# Design review: a nanobody against an Hpt domain protein

A phenylalanine on a helix stood out among the residues of this site, which mixed greasy side chains with polar and charged ones. The target was an Hpt domain protein from Alphaproteobacteria, and the binder a 116-residue nanobody. All structures and changes in binding were predicted, not measured.

Target sequence: MSSLQPNGDDPIDLAHLDNFTSGDKTLQSDVLKLFLDHVPAYLDQLDDTTSDQRKEQLHRLKGTARSVGAWPLAKLAEKAEQADFDEQLPLIRAMREEFARLKAFLP

Starting binder: EVQLVESGGGLVQAGGSLRLSCAASGSTVSDLPVGWYRQAPGKQRVVVASILTDEMIFYSNSVKGRFTISRDNAKNTVYLQMNSLKPEDTAVYYCWLEDPNREFYWGQGTQVTVSS

The two are predicted to dock like this:
Amino acid sequence: MSSLQPNGDDPIDLAHLDNFTSGDKTLQSDVLKLFLDHVPAYLDQLDDTTSDQRKEQLHRLKGTARSVGAWPLAKLAEKAEQADFDEQLPLIRAMREEFARLKAFLP
Amino acid sequence: EVQLVESGGGLVQAGGSLRLSCAASGSTVSDLPVGWYRQAPGKQRVVVASILTDEMIFYSNSVKGRFTISRDNAKNTVYLQMNSLKPEDTAVYYCWLEDPNREFYWGQGTQVTVSS
Repeated sequence: MSSLQPNGDDPIDLAHLDNFTSGDKTLQSDVLKLFLDHVPAYLDQLDDTTSDQRKEQLHRLKGTARSVGAWPLAKLAEKAEQADFDEQLPLIRAMREEFARLKAFLP
Repeated sequence: EVQLVESGGGLVQAGGSLRLSCAASGSTVSDLPVGWYRQAPGKQRVVVASILTDEMIFYSNSVKGRFTISRDNAKNTVYLQMNSLKPEDTAVYYCWLEDPNREFYWGQGTQVTVSS
């Protein structure tokens, strides 16, 4: 359903990433590697934290996703950041699914 | 309006050091992607260093270990410390910033010339 997932957008905007890195494939790989290493830690911290800490981690994840062009993940993080506590868990699950989709999209 | 003003360039001998500064106005440098590009004579503009988040800082392979990007949020300024300079580092260096609306801004650049 469209309420929890972007409407068919690619998990990461490779054109944005290419512009950001000026076509440097080694830099692109470094950026993606660090991003992929950081996101699982952010997601894991969401399960173990208070409401205030969770909002802070969602804000950081939103910023990290936006910086690499992962727009669908960033949008879910934004929705989760703004959601009430009870509504956050389904959105965080959607974020984990979106991250898996992003990993599968990358070579 | 976002404005970026680079400074600190100049002529330096190989092996020397320079520190570039980029003063921003019209936008904060905190919590936004910032970085440096350079353009050598007759070449395309290429990435030198970027801060995407405080935990995601990147360097091109040609400058790793020699250059350090940083920012001072109180002064709204981005820095590039350049050590062990080589003639290949000769270029115009541009500071850049991506604002919250995903608009990119570049300054006018500062010339760095490294003599052998």

Numbering runs sequentially along each chain, without an antibody scheme. Each variant was a mutation of the running best, initially the starting binder.

## 1. E55→L

E55, in the binder's CDR2, had no assignable contacts, because the starting design could not be placed reliably on the target. With E55→L, the binder was predicted to bind much as before. Its placement remained uncertain, so the result said little about this position, and the mutation was dropped.

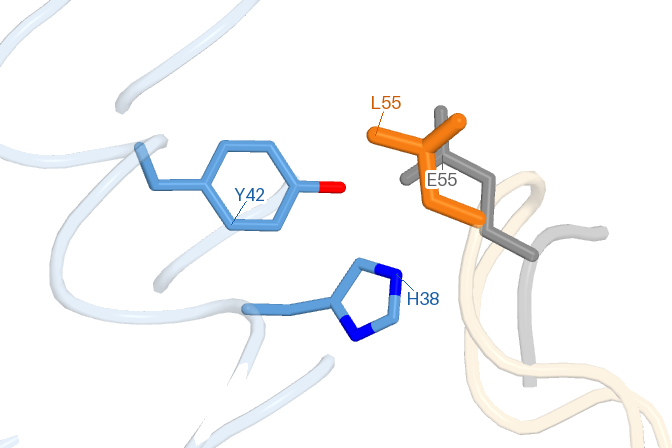
E55→L with target H38 and Y42; close-ups show the old side chain in gray, the new one in orange and target residues in blue. Each close-up shows one of several predicted models, with close polar atoms joined by dashes; a bond that most other predictions lack is treated as absent in the text.

## 2. F58→V

Binder F58, also in CDR2, likewise had no defined partners. Predicted affinity for F58→V was far higher than for the running best. The binder now settled into a definite position, with valine against target L27 and V31. Those helical side chains probably left room for a compact branched group but not an aromatic ring. This variant became the running best.

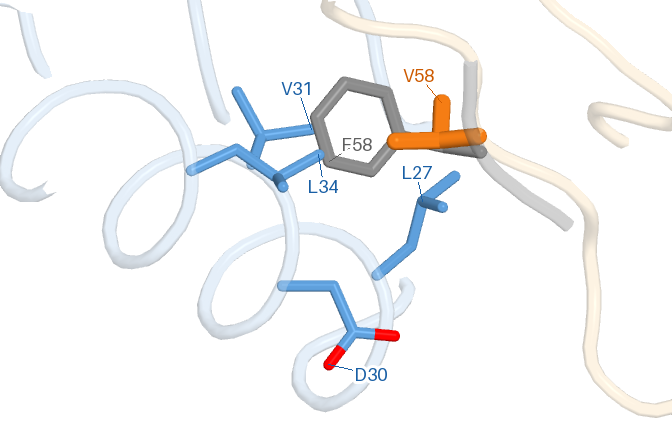
F58→V with target L27, D30, V31 and L34.

## 3. S50→T

S50, in the binder's CDR2, only grazed target F20. Set against the running best, S50→T was modelled to bind about the same. Threonine packed against F20, and binder M56 gained target H38 and T64, while binder E55 lost its packing on H38. The gains and the loss may have cancelled. Serine stayed.

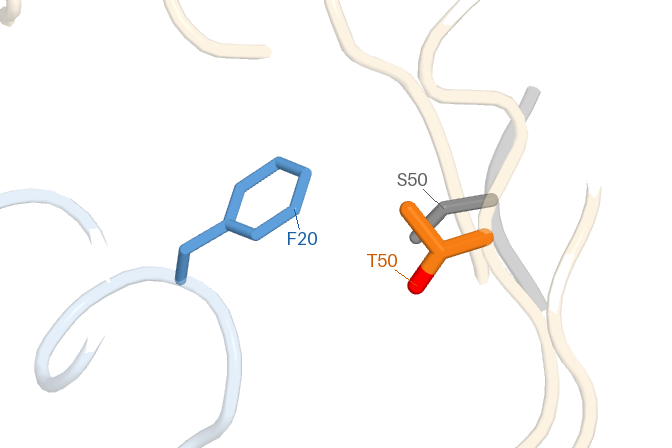
S50→T with target F20.

## 4. L52→Y

L52 in the binder's CDR2 rested against target F20 and V31. The L52→Y variant showed reduced predicted binding. Tyrosine kept both partners and reached target S67, but binder E55 came off target H38. The ring was perhaps too bulky for a space that leucine already fitted, and the mutation was set aside.

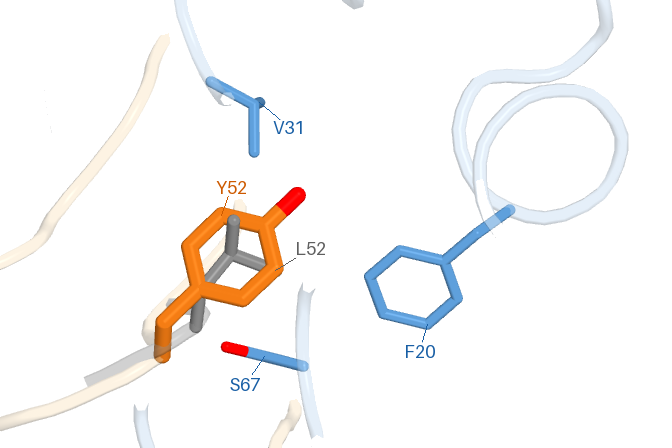
L52→Y with target F20, V31 and S67.

## 5. T53→A

Binder T53, in CDR2, brushed target G63, T64 and S67. By prediction, the T53→A variant probably bound about equally well. Alanine lightly touched target Y42 and T64; binder M56 gained T64, and binder E55 lost target H38. Threonine's hydroxyl and branch apparently contributed little, but removing them brought no advantage, so T53 remained.

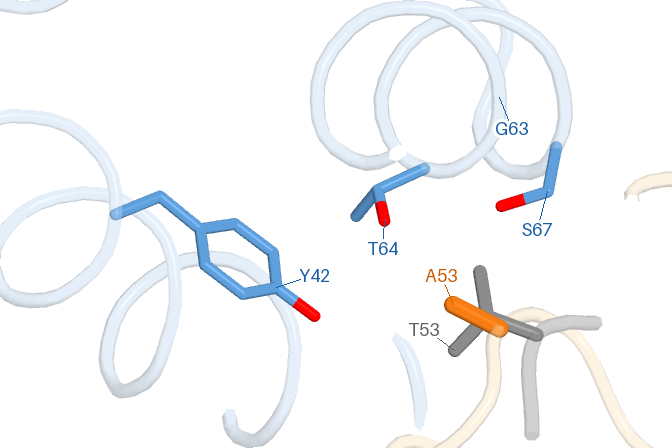
T53→A with target Y42, G63, T64 and S67.

## 6. S50→E

This mutation put a negative charge where binder S50 skimmed target F20. In the S50→E mutant, computed binding was greatly diminished. The complex no longer had a dependable arrangement, so no new contacts could be assigned. A likely cause was the cost of stripping water from a carboxylate beside a nonpolar ring. It was discarded.

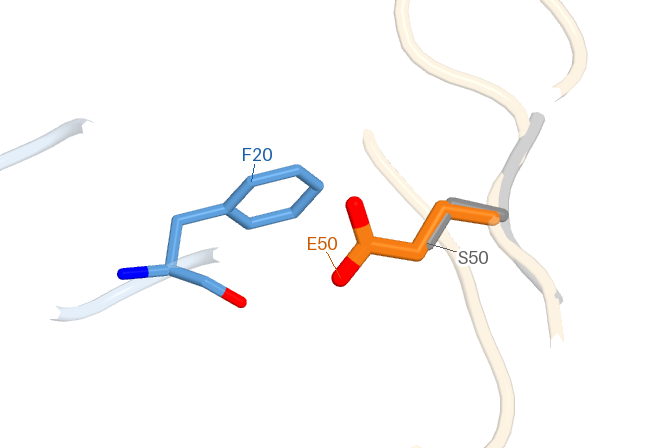
S50→E, laid onto the earlier design's pose, with target F20.

## 7. L52→W

Tryptophan replaced the binder leucine that lay against target F20 and V31. With L52→W, the binder was expected to hold the target less avidly. The indole retained those contacts and added target S67 and V68, while binder M56 gained target H38 and T64. As with tyrosine, wider contact did not mean a better fit, which suggested crowding. Leucine was kept.

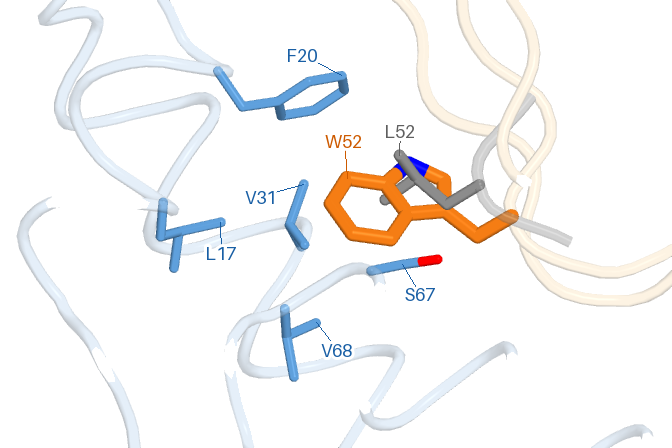
L52→W with target L17, F20, V31, S67 and V68.

## 8. S50→P

Proline took the place of binder S50, at the fringe of target F20. Predicted affinity for S50→P was lower than for the running best. Proline packed on F20, and binder V47 gained packing and a backbone hydrogen bond with target S22. Binder M56 replaced E55 against target H38. However, binder Y37 lost its hydrogen bond to the F20 backbone. Proline, rigid and lacking an amide hydrogen, may have distorted its strand, and it was not retained.

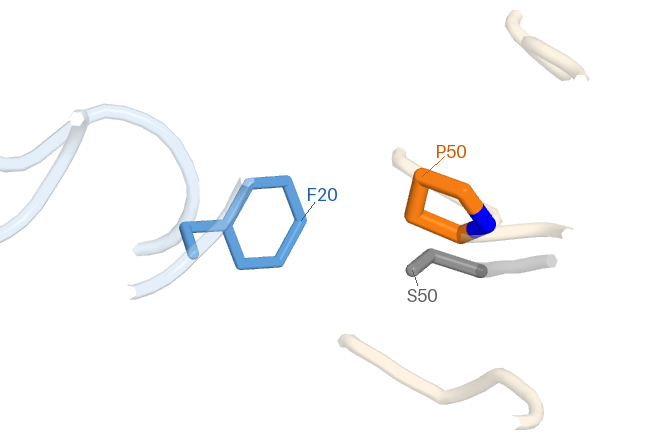
S50→P with target F20.

## 9. F104→L

F104, in the binder's CDR3, leaned on target F20. Compared with the running best, F104→L was predicted to bind about the same. Leucine found no lasting partner, and the hydrogen bond from binder Y37 to the F20 backbone disappeared. The contacts did not explain why these losses cost so little. The running best kept F104.

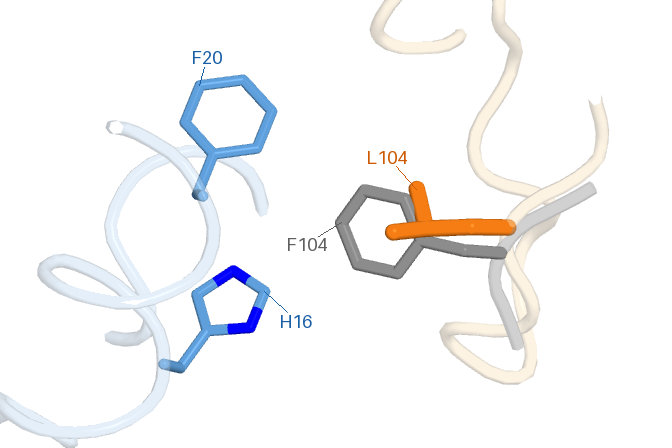
F104→L with target H16 and F20.

## 10. M56→V

M56 in the binder's CDR2 nestled against target L34 and F35. The M56→V variant showed sharply reduced binding in the prediction. It could no longer be positioned with confidence. Short, branched valine probably could not reach the nonpolar surface that the long, flexible methionine had covered, so M56 stayed.

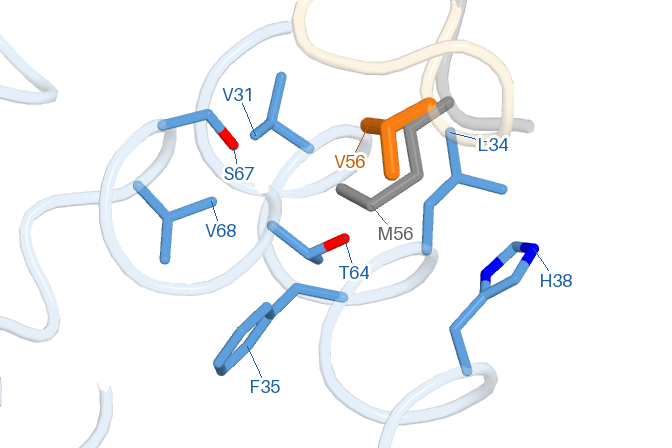
M56→V with surrounding target residues, including L34, F35 and H38.

## 11. R102→T

Binder R102, in CDR3, lay against target W71. The R102→T variant probably bound about equally, according to the modelling. Threonine still packed on W71; binder M56 picked up target H38 and T64, and binder E55 lost H38. Arginine can pair its charge with an aromatic face, but that seemed unnecessary here. The mutation was not carried forward.

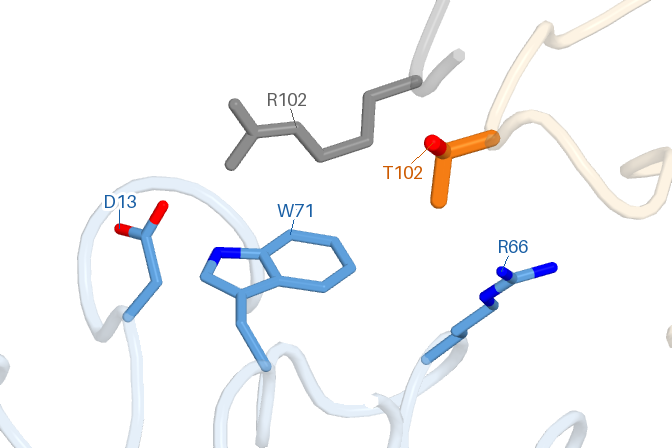
R102→T with target D13, R66 and W71.

## 12. E98→S

E98 in the binder's CDR3 made only glancing contact with target H16 and W71. Predicted binding was preserved in the E98→S mutant. Serine had no persistent partner. Elsewhere, binder P33 met target G63, binder L52 traded packing on target V31 for a backbone hydrogen bond to target T64, and binder M56 displaced E55 at target H38. The glutamate appeared dispensable, though the running best retained it.

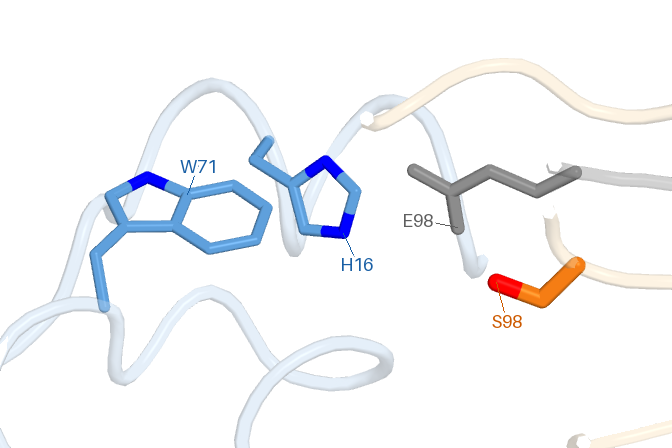
E98→S with target H16 and W71.

## 13. V58→I

Binder V58 sat against target L27 and V31. With V58→I, the binder was expected to engage the target much as before. Isoleucine kept both partners. Binder V46 and the V47 backbone engaged target S22, while binder E55 lost target H38. The patch seemed to accept either branched aliphatic residue, and valine remained.

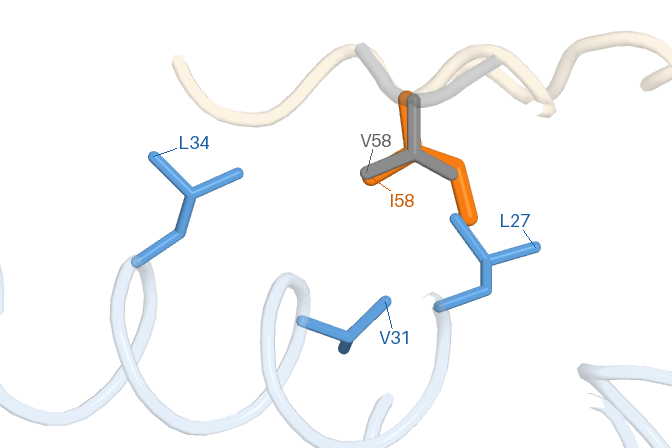
V58→I with target L27, V31 and L34.

## 14. M56→L

Leucine replaced the binder methionine that contacted target L34 and F35. For M56→L, computed affinity fell below that of the running best. Leucine packed against target H38 instead of those two residues. Together with the valine result, this suggested that hydrophobicity alone was insufficient and that methionine's unbranched reach mattered. M56 was kept.

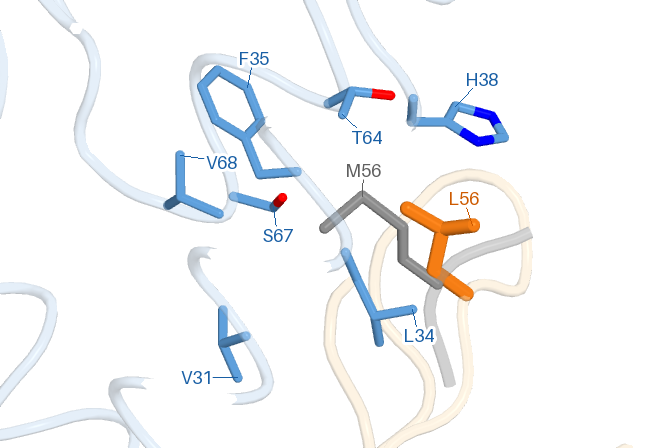
M56→L with surrounding target residues, including L34, F35 and H38.

## 15. F104→W

This mutation enlarged the binder's CDR3 ring that touched target F20. Against the running best, F104→W was predicted to bind more tightly. Tryptophan covered target N19 as well as F20. In the binder framework, V46 packed on target S22 and V47 formed a backbone hydrogen bond to it. The broader ring was the likelier cause, since S22 contacts had appeared before without a net benefit. This variant, carrying F58→V + F104→W, became the running best.

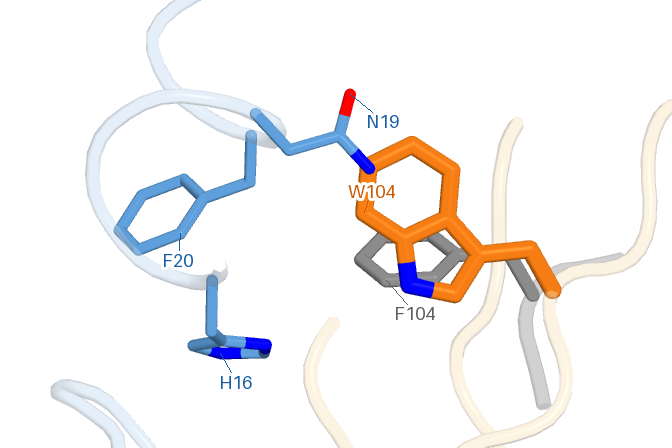
F104→W with target H16, N19 and F20.

## 16. Y59→W

Binder Y59, in CDR2, just reached target L27. The Y59→W variant showed weaker modelled binding. Tryptophan made equally marginal contact, and binder L52 lost its packing on target V31. The larger ring may have disturbed CDR2 while adding nothing at the interface. Tyrosine stayed.

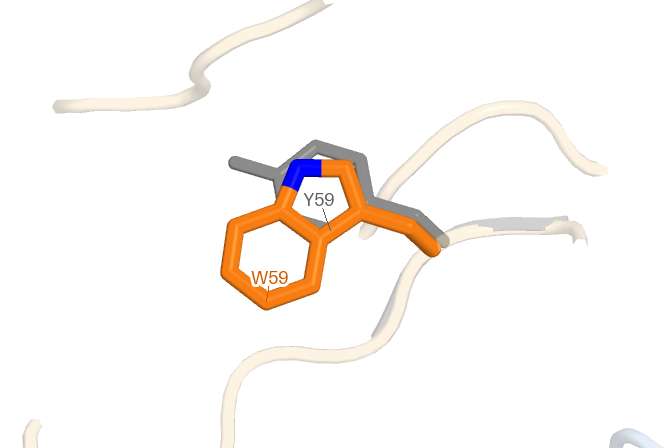
Y59→W, with no target residue near enough to be drawn.

## 17. S50→L

In the running best, binder S50 now had no consistent contact with the target. By prediction, the S50→L variant probably bound far better. Leucine packed against target F20, with no contact changes elsewhere. Threonine and proline had also reached that ring, so leucine's advantage likely lay in filling the space more fully, without charge or backbone strain. Those earlier variants lacked binder W104, however, which limited the comparison. The mutation was kept.

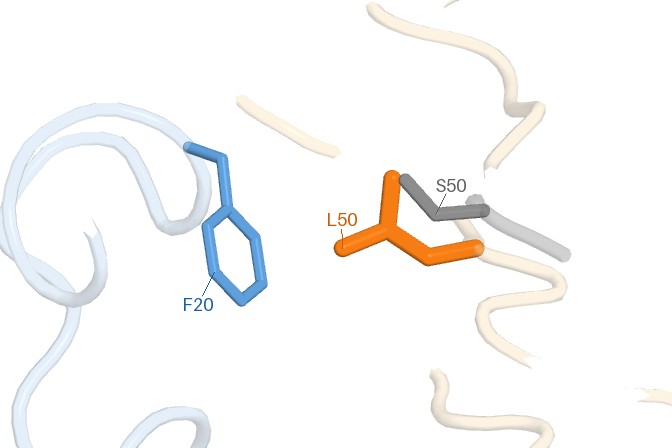
S50→L with target F20.

## The final design

The overall best was S50→L + F58→V + F104→W. It was predicted to bind far better than the start, with a confidently modelled interface.

Final binder: EVQLVESGGGLVQAGGSLRLSCAASGSTVSDLPVGWYRQAPGKQRVVVALILTDEMIVYSNSVKGRFTISRDNAKNTVYLQMNSLKPEDTAVYYCWLEDPNREWYWGQGTQVTVSS

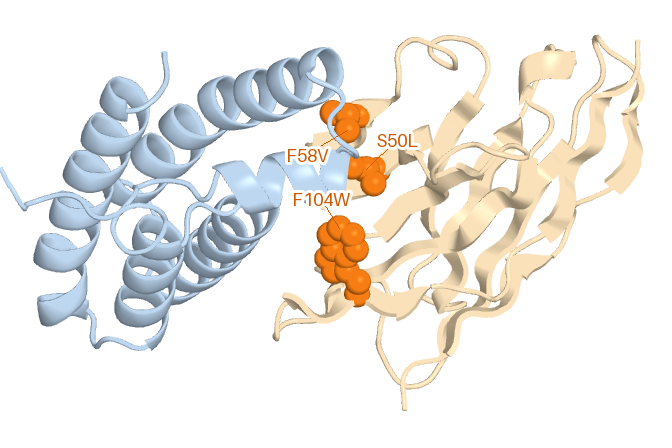
The final complex, with the target in pale blue, the binder in pale orange and side chains that differ from the start as orange spheres.

## What this target wants from a binder

The predictions favored a nonpolar enclosure around target F20, built from binder L50, L52, W96 and W104. Leucine was the best residue tried at 50 and 52, and tryptophan, which also covered target N19, was best at 104. Target L27 and V31 suited valine or isoleucine at binder position 58, while target L34 and F35 preferred methionine at 56.

Polar contacts accompanied this core: binder Y37 to the target F20 backbone, the binder V47 and P100 backbones to target S22 and R66 respectively, binder E55 to target Y42, and a salt bridge from binder K64 to target D30. Their individual value was not established. Binder positions 53, 98 and 102 each tolerated the smaller residue tried.

On the binder, the predictions argued against glutamate or proline at 50, aromatic rings at 52 or 58, branched replacements at 56, and tryptophan at 59. They favored side chains shaped to each hydrophobic patch over those that simply touched more of the target.